A binder for this site on the DUF3168 domain-containing protein faces a mixed chemical problem. The target's loops and strands present nonpolar side chains beside charged groups and exposed backbone, so covering the former means finding partners for polar atoms that lose their water. All structures and binding effects described here are computed, not measured.

Target sequence: MSVVRVQADPAPRLADWLETAMPSADIATGVPRNWSYDGRPLVVIADDSGPVQWPVKSDHTIRVTARAAGPDSARTVVRTAVGLLHTAKLTGIVISRSSGGVIGSRDSATSTYIASALMTIHARTEEL

Starting binder: QKKLTKKQIDKLLDILESGEVNESIIKKIKKIRDDAGVTDDPEVDGWSGKSLIHFVNFIHHEALYNGVDYKKDAEEAKKKLKKLKKQQ

Backbone model:
Amino acid sequence: MSVVRVQADPAPRLADWLETAMPSADIATGVPRNWSYDGRPLVVIADDSGPVQWPVKSDHTIRVTARAAGPDSARTVVRTAVGLLHTAKLTGIVISRSSGGVIGSRDSATSTYIASALMTIHARTEEL
Amino acid sequence: QKKLTKKQIDKLLDILESGEVNESIIKKIKKIRDDAGVTDDPEVDGWSGKSLIHFVNFIHHEALYNGVDYKKDAEEAKKKLKKLKKQQ
Repeated sequence: MSVVRVQADPAPRLADWLETAMPSADIATGVPRNWSYDGRPLVVIADDSGPVQWPVKSDHTIRVTARAAGPDSARTVVRTAVGLLHTAKLTGIVISRSSGGVIGSRDSATSTYIASALMTIHARTEEL
Repeated sequence: QKKLTKKQIDKLLDILESGEVNESIIKKIKKIRDDAGVTDDPEVDGWSGKSLIHFVNFIHHEALYNGVDYKKDAEEAKKKLKKLKKQQ
């Protein structure tokens, strides 16, 4: 019958790509249940959404967040992750650039330091 | 709603026929978009002049920055632009 067209869901694809490109870190789209620092940093790729140019594409603010044992380490991890993502060649995704600088904080729940950066991407709508 | 003129459609068709993918071509597409008054504001209106400019712009960016072969997308864009021109 009719083809269903849907807005893209780019965060899992970016995370899968980054997992291959950055073997030094655990990559996910959310903090895993019971995650704790075990010598490997965690990078979370979150989709903060954006405008939709239906039926062509949508814009996405992607929040890249690193968790590590120290604030300098977290900052280095997120800078590395963003740098690698700028080299990614993913069908239907055009990566623009990071917006703003790296912002740091502490996550008391996991006793780790957090660093985040924003990226803007454009993702083509999909057919299911 | 603002629509592409037949002249603007022809310019987009000429760009697509040329097969050129470079920064100069992206600049030309953006100028046509700006002249047509097309913005990045969210809109759901189907395959209109506004969405076709976004499509042409996207496929050229993808071809230039990702190195993707855009020939299939270019043919689809031409087909839709020709259909839009006939409806005017």

Target residues are always labelled as such; all others are the binder's. Mutations carry forward only when a variant becomes the best design so far.

## Variant 1

Loop residue P42 grazes target V52. On helix 3, F58 lies against target K57, G92, V94 and H122 through R124, and Y65's backbone hydrogen-bonds to target K89. Does P42F+F58Y+Y65T loosen the binder's hold?

Result: No, the predicted hold is about the same. Y58 keeps most of the packing and hydrogen-bonds to target G92's backbone, while T65 keeps the backbone bond and meets target V94. Contacts lost at D40 and H61 may offset these gains.

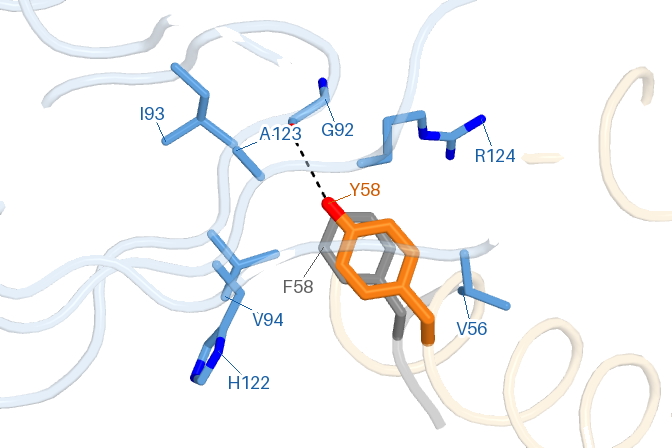
F58Y (old side chain gray, new orange) with target residues in blue, including G92, V94 and R124. Only one of the repeated predictions is pictured each time, with dashes for its possible hydrogen bonds; the text counts only contacts that most of the models share.

## Variant 2

In the loop, the backbones of D40 and E43 hydrogen-bond to target Q53 and V52 respectively, and D45 brushes target W54. Is D40Y+E43K+D45F worse at binding than the starting design?

Result: Yes, it is predicted to be worse, with no reliable placement. Removing three negative charges and adding two rings may unsettle the loop.

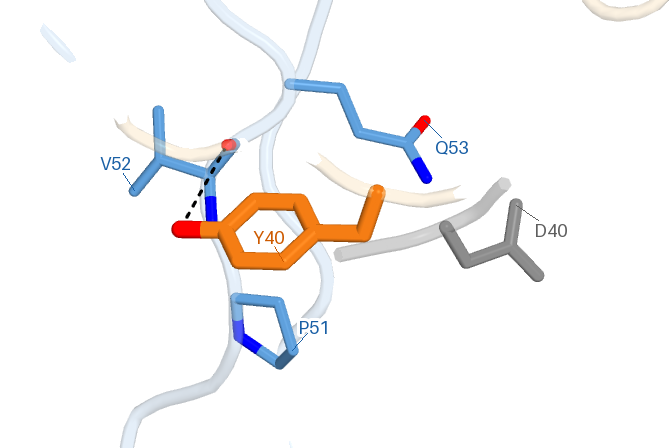
D40Y beside target P51, V52 and Q53.

## Variant 3

Loop residue W47 rests on target P55 and V56, which S51 on helix 3 skims. N66 hydrogen-bonds to target I93's backbone. If I introduce W47F+S51M+N66W, does binding go down?

Result: Yes, predicted binding drops sharply, and the pose is uncertain. A smaller ring, crowding or the missing amide could each contribute.

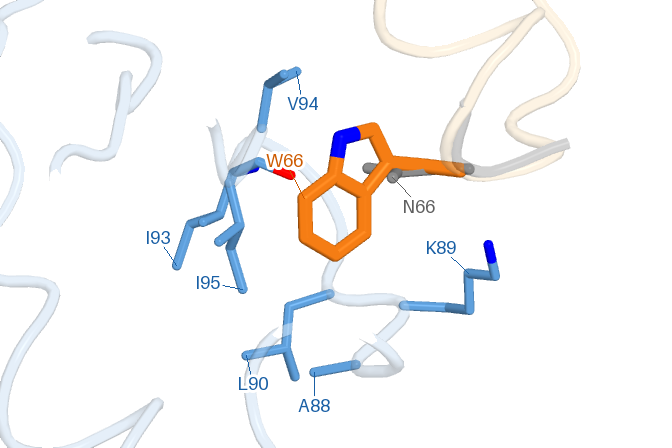
N66W laid onto the earlier pose, near target K89, L90 and I93.

## Variant 4

E43 pairs backbones with target V52. E62, on helix 3, hydrogen-bonds to target G92's backbone, touches target V94 and forms a salt bridge with target R124. E75, on helix 4, has no lasting contact. Does E43P+E62D+E75K weaken the hold?

Result: No, the modelled hold is essentially unaffected. Proline, which lacks an amide hydrogen, loses the pairing, and the shorter D62 keeps only its hydrogen bond. New N66 contacts with target K89 and L90 may compensate.

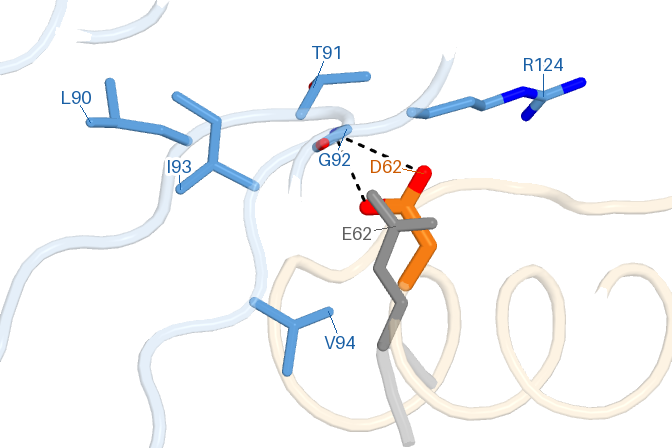
E62D near target G92, V94 and R124.

## Variant 5

W47 covers target P55 and V56. Is W47Y a poorer binder than the best design so far?

Result: Yes, it is computed to be poorer, and no dependable pose emerges. Tyrosine's smaller, more polar ring probably covers this nonpolar patch less well.

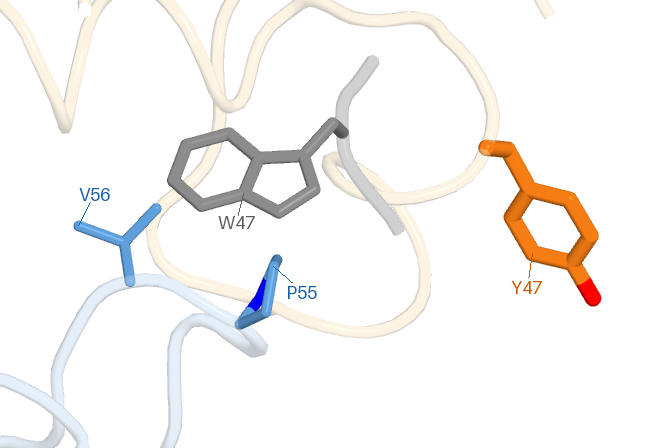
W47Y on the earlier pose, beside target P55 and V56.

## Variant 6

D40 and E43 make backbone bonds to target Q53 and V52, while I59 on helix 3 just reaches target R124. Does binding fall with D40N+E43K+I59L?

Result: Yes, predicted binding falls, leaving the placement unclear. As in variant 2, the loop loses negative charge, a possible but unisolated cause.

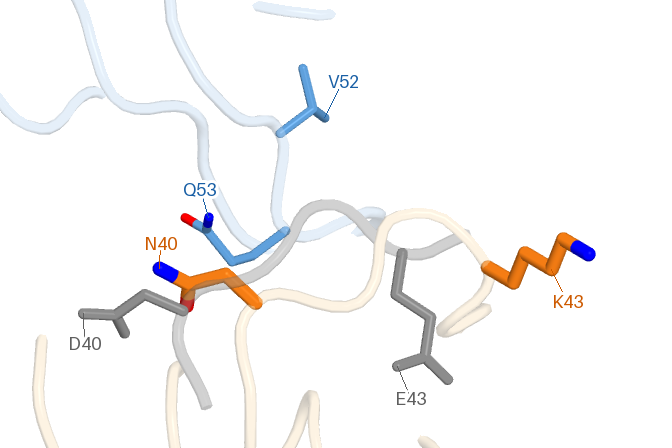
D40N+E43K on the earlier pose, near target V52 and Q53.

## Variant 7

D40 and E43 bond through their backbones, whereas E62 uses its side chain to reach target G92 and R124. Does D40S+E43Y+E62M reduce the hold?

Result: Yes, the expected hold is greatly reduced, with no trustworthy pose. Methionine cannot supply the polar contact that aspartate retains, though the loop mutations may share responsibility.

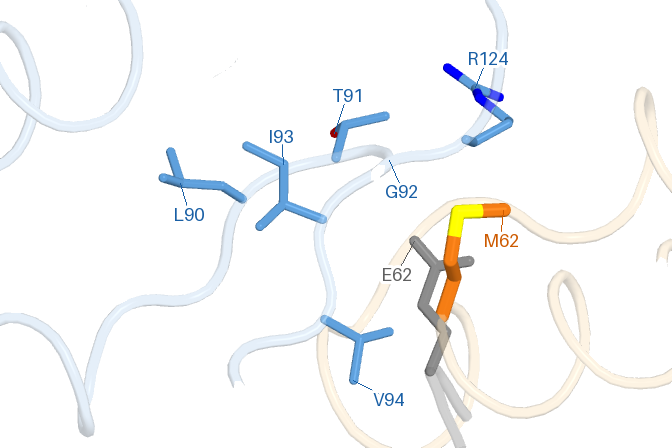
E62M near target G92, V94 and R124.

## Variant 8

P42 grazes target V52, W47 covers target P55 and V56, and N66 bonds to target I93. Is P42V+W47I+N66W worse at binding than the best design so far?

Result: Yes, it is predicted to be far worse, and its position is unresolved. As in variant 3, replacing both the broad ring and the small amide probably disturbs two separate patches.

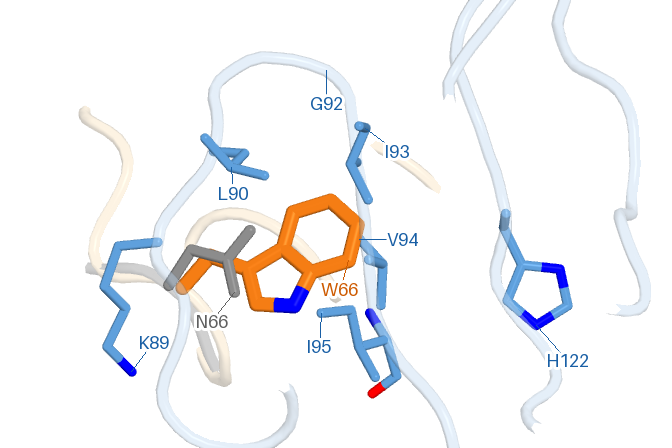
N66W on the earlier pose, near target L90, I93 and V94.

## Variant 9

H61, on helix 3, leans against target V94. If I introduce H61Q, does binding go down?

Result: No, predicted binding goes up, making this the best design so far. Q61 still meets target V94, so the contacts do not explain the gain; flexible glutamine may simply fit more easily.

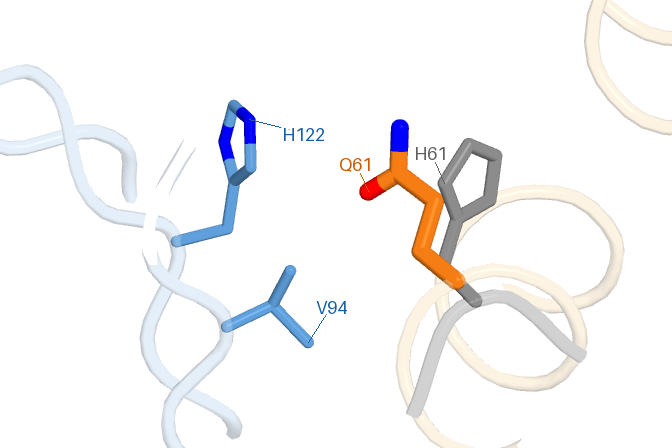
H61Q beside target V94 and H122.

## Variant 10

K27 on helix 2 has no stable contact, loop residue D41 brushes target V52, and H54 on helix 3 rests on target Q53. Does K27D+D41K+H54L loosen the hold?

Result: No, the computed hold is much the same. L54 adds packing against target V56, and K41 only skims the target, suggesting that these positions tolerate change.

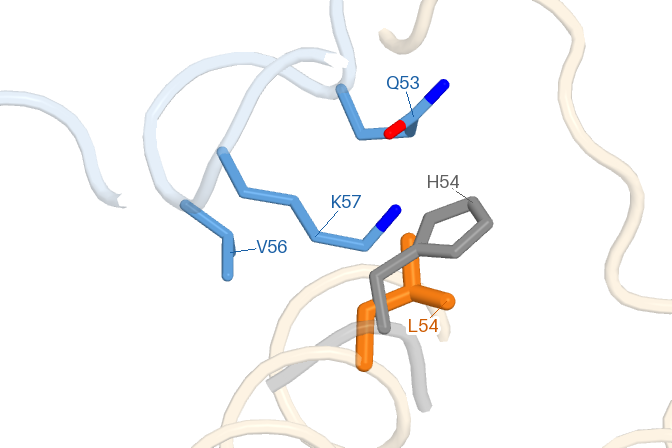
H54L with target Q53, V56 and K57.

## Variant 11

Loop residue V44 makes no persistent target contact. Does V44T bind worse than the best design so far?

Result: No, it is predicted to be about equivalent. The similarly sized T44 grazes target W54. H54 gains contact with target V56 while D40 loses its bond to target Q53, perhaps an even trade.

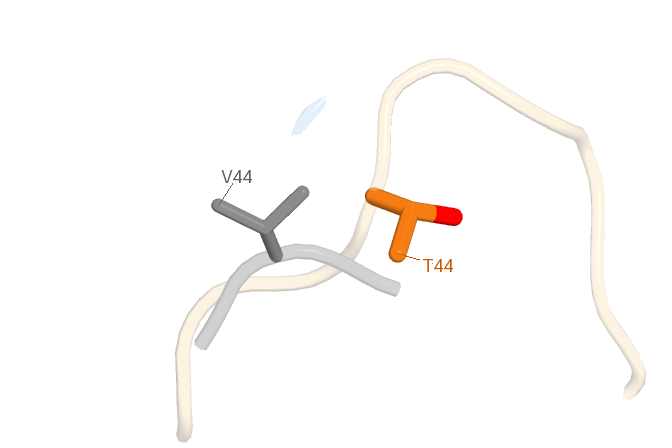
V44T, with no target residue close enough to draw.

## Variant 12

E43 now only brushes target V52 and W54, loop residue G46 skims target W54 and P55, and Q61 meets target V94. Does binding drop with E43D+G46L+Q61D?

Result: Yes, modelled binding drops steeply, without a credible pose. Leucine may prevent a loop shape that glycine allows, or aspartate may sit poorly against the target's valine.

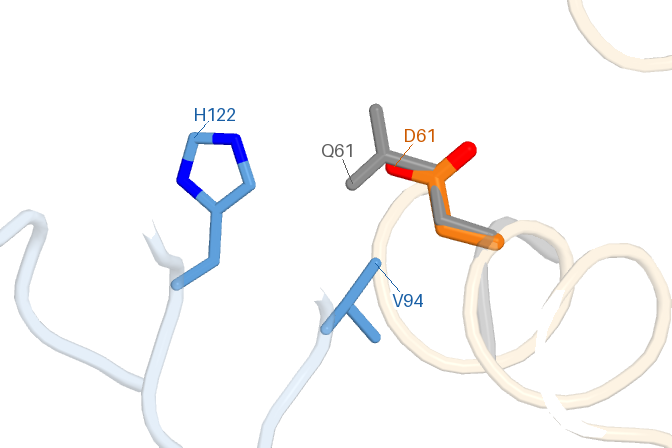
Q61D beside target V94 and H122.

## Variant 13

E75, on helix 4, has no regular partner on the target. Does E75K alone weaken the hold?

Result: No, the predicted hold hardly changes. H54 picks up target V56, but K75 stays out of contact, which probably makes the charge reversal harmless.

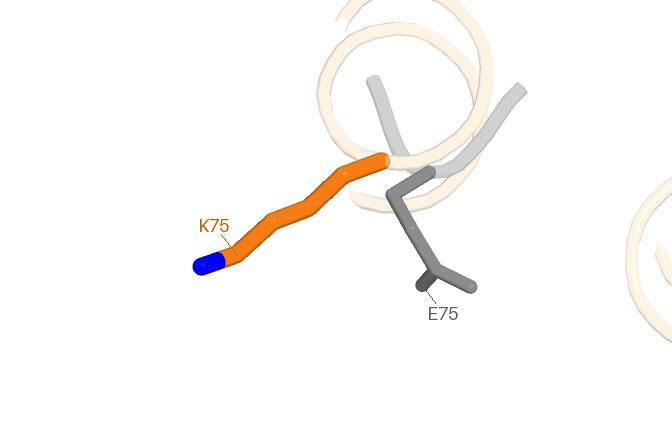
E75K, with no target residue within drawing range.

## Variant 14

Loop residue D45 lightly touches target W54. Is D45S worse at binding than the best design so far?

Result: No, it is computed to be comparable. S45 keeps the light touch, and F58 loses contact with target A123. The charge at position 45 appears dispensable.

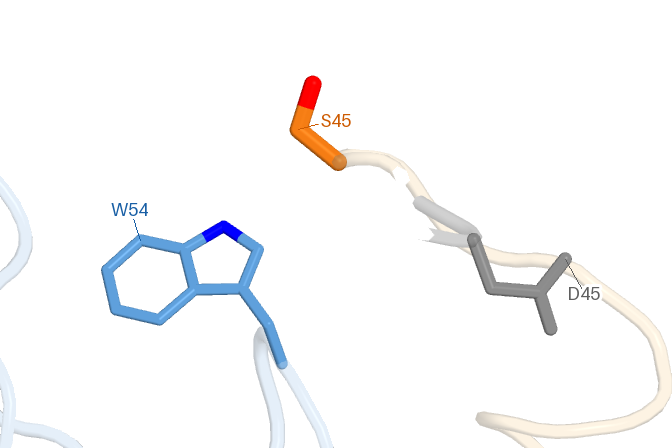
D45S near target W54, with the old binder laid onto the new pose.

## Variant 15

F58 sits among target K57, G92, V94 and H122 through R124. If I introduce F58S, does binding go down?

Result: Yes, predicted binding falls heavily, and no convincing placement remains. Small, polar serine probably leaves the ring's space unfilled.

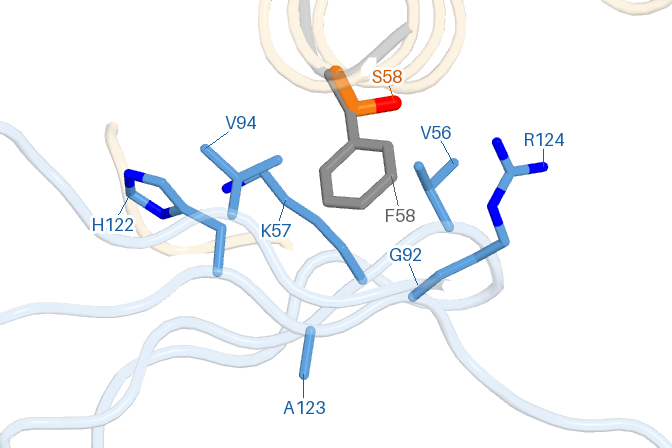
F58S on the earlier pose, among target K57, V94, H122 and R124.

## Variant 16

P42 and D45 graze target V52 and W54 respectively, and V44 lacks a lasting contact. Does P42D+V44T+D45S reduce the hold?

Result: No, the predicted hold becomes far firmer, and this is now the best design so far. D42's backbone hydrogen-bonds to target Q53. T44 pairs backbones with target V52 and W54, rests on target Q53, and bonds its hydroxyl to target W54's backbone. E43 engages target P51 and V52, while S45 remains peripheral. D40, F58 and E62 lose some packing.

V44T and D45S each change little alone, so removing proline may free the loop to align with the target's backbone. P42D is never tried alone, however, and other variants lacking that proline bring no gain, so credit belongs to the combination.

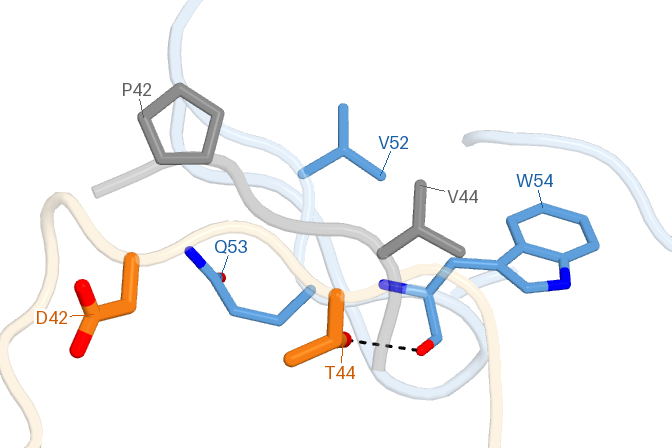
P42D+V44T along target V52, Q53 and W54, with the old binder laid onto the new pose.

## Variant 17

On helix 3, S51 skims target W54 through V56, F55 presses on target V56, and E62 bonds to target G92 and R124. Is S51D+F55Y+E62R worse at binding than the best design so far?

Result: Yes, it is predicted to be much worse, with an uncertain pose. R62 may repel target R124, and the other mutations bring polar groups to a nonpolar patch.

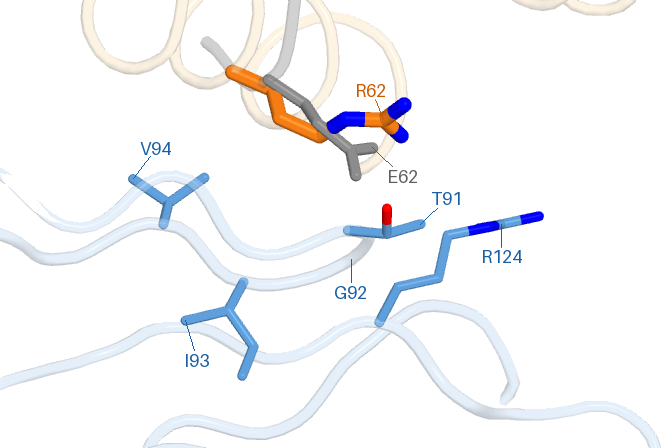
E62R near target G92, V94 and R124.

## What this target wants

The best design overall is variant 16, carrying P42D+V44T+D45S+H61Q: QKKLTKKQIDKLLDILESGEVNESIIKKIKKIRDDAGVTDDDETSGWSGKSLIHFVNFIHQEALYNGVDYKKDAEEAKKKLKKLKKQQ

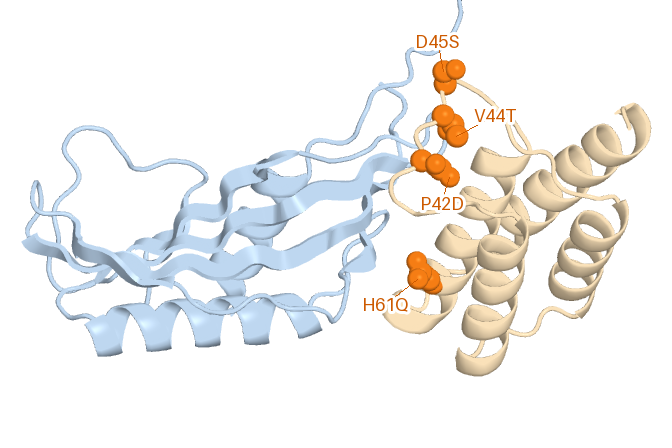
The final complex, with the target pale blue, the binder pale orange and the mutated side chains as orange spheres.

The predictions favor large aromatic side chains at two positions: tryptophan at 47, over target P55 and V56, and phenylalanine or possibly tyrosine at 58, near target V94 and H122. F55 adds nonpolar packing, and glutamine is preferred to histidine at 61.

They also favor hydrogen bonds to the target's backbone. The loop carrying D42, T44 and S45 follows target V52 through W54, helped by G46's backbone, while E62 and N66 reach target G92, L90 and I93. The acidic E62 and D73 pair with target R124.

The clearest thing to avoid is shrinking W47 or F58. Combined mutations also argue, less directly, against bulk at 46 or 66, losing the acid at 62, and removing both acids at 40 and 43.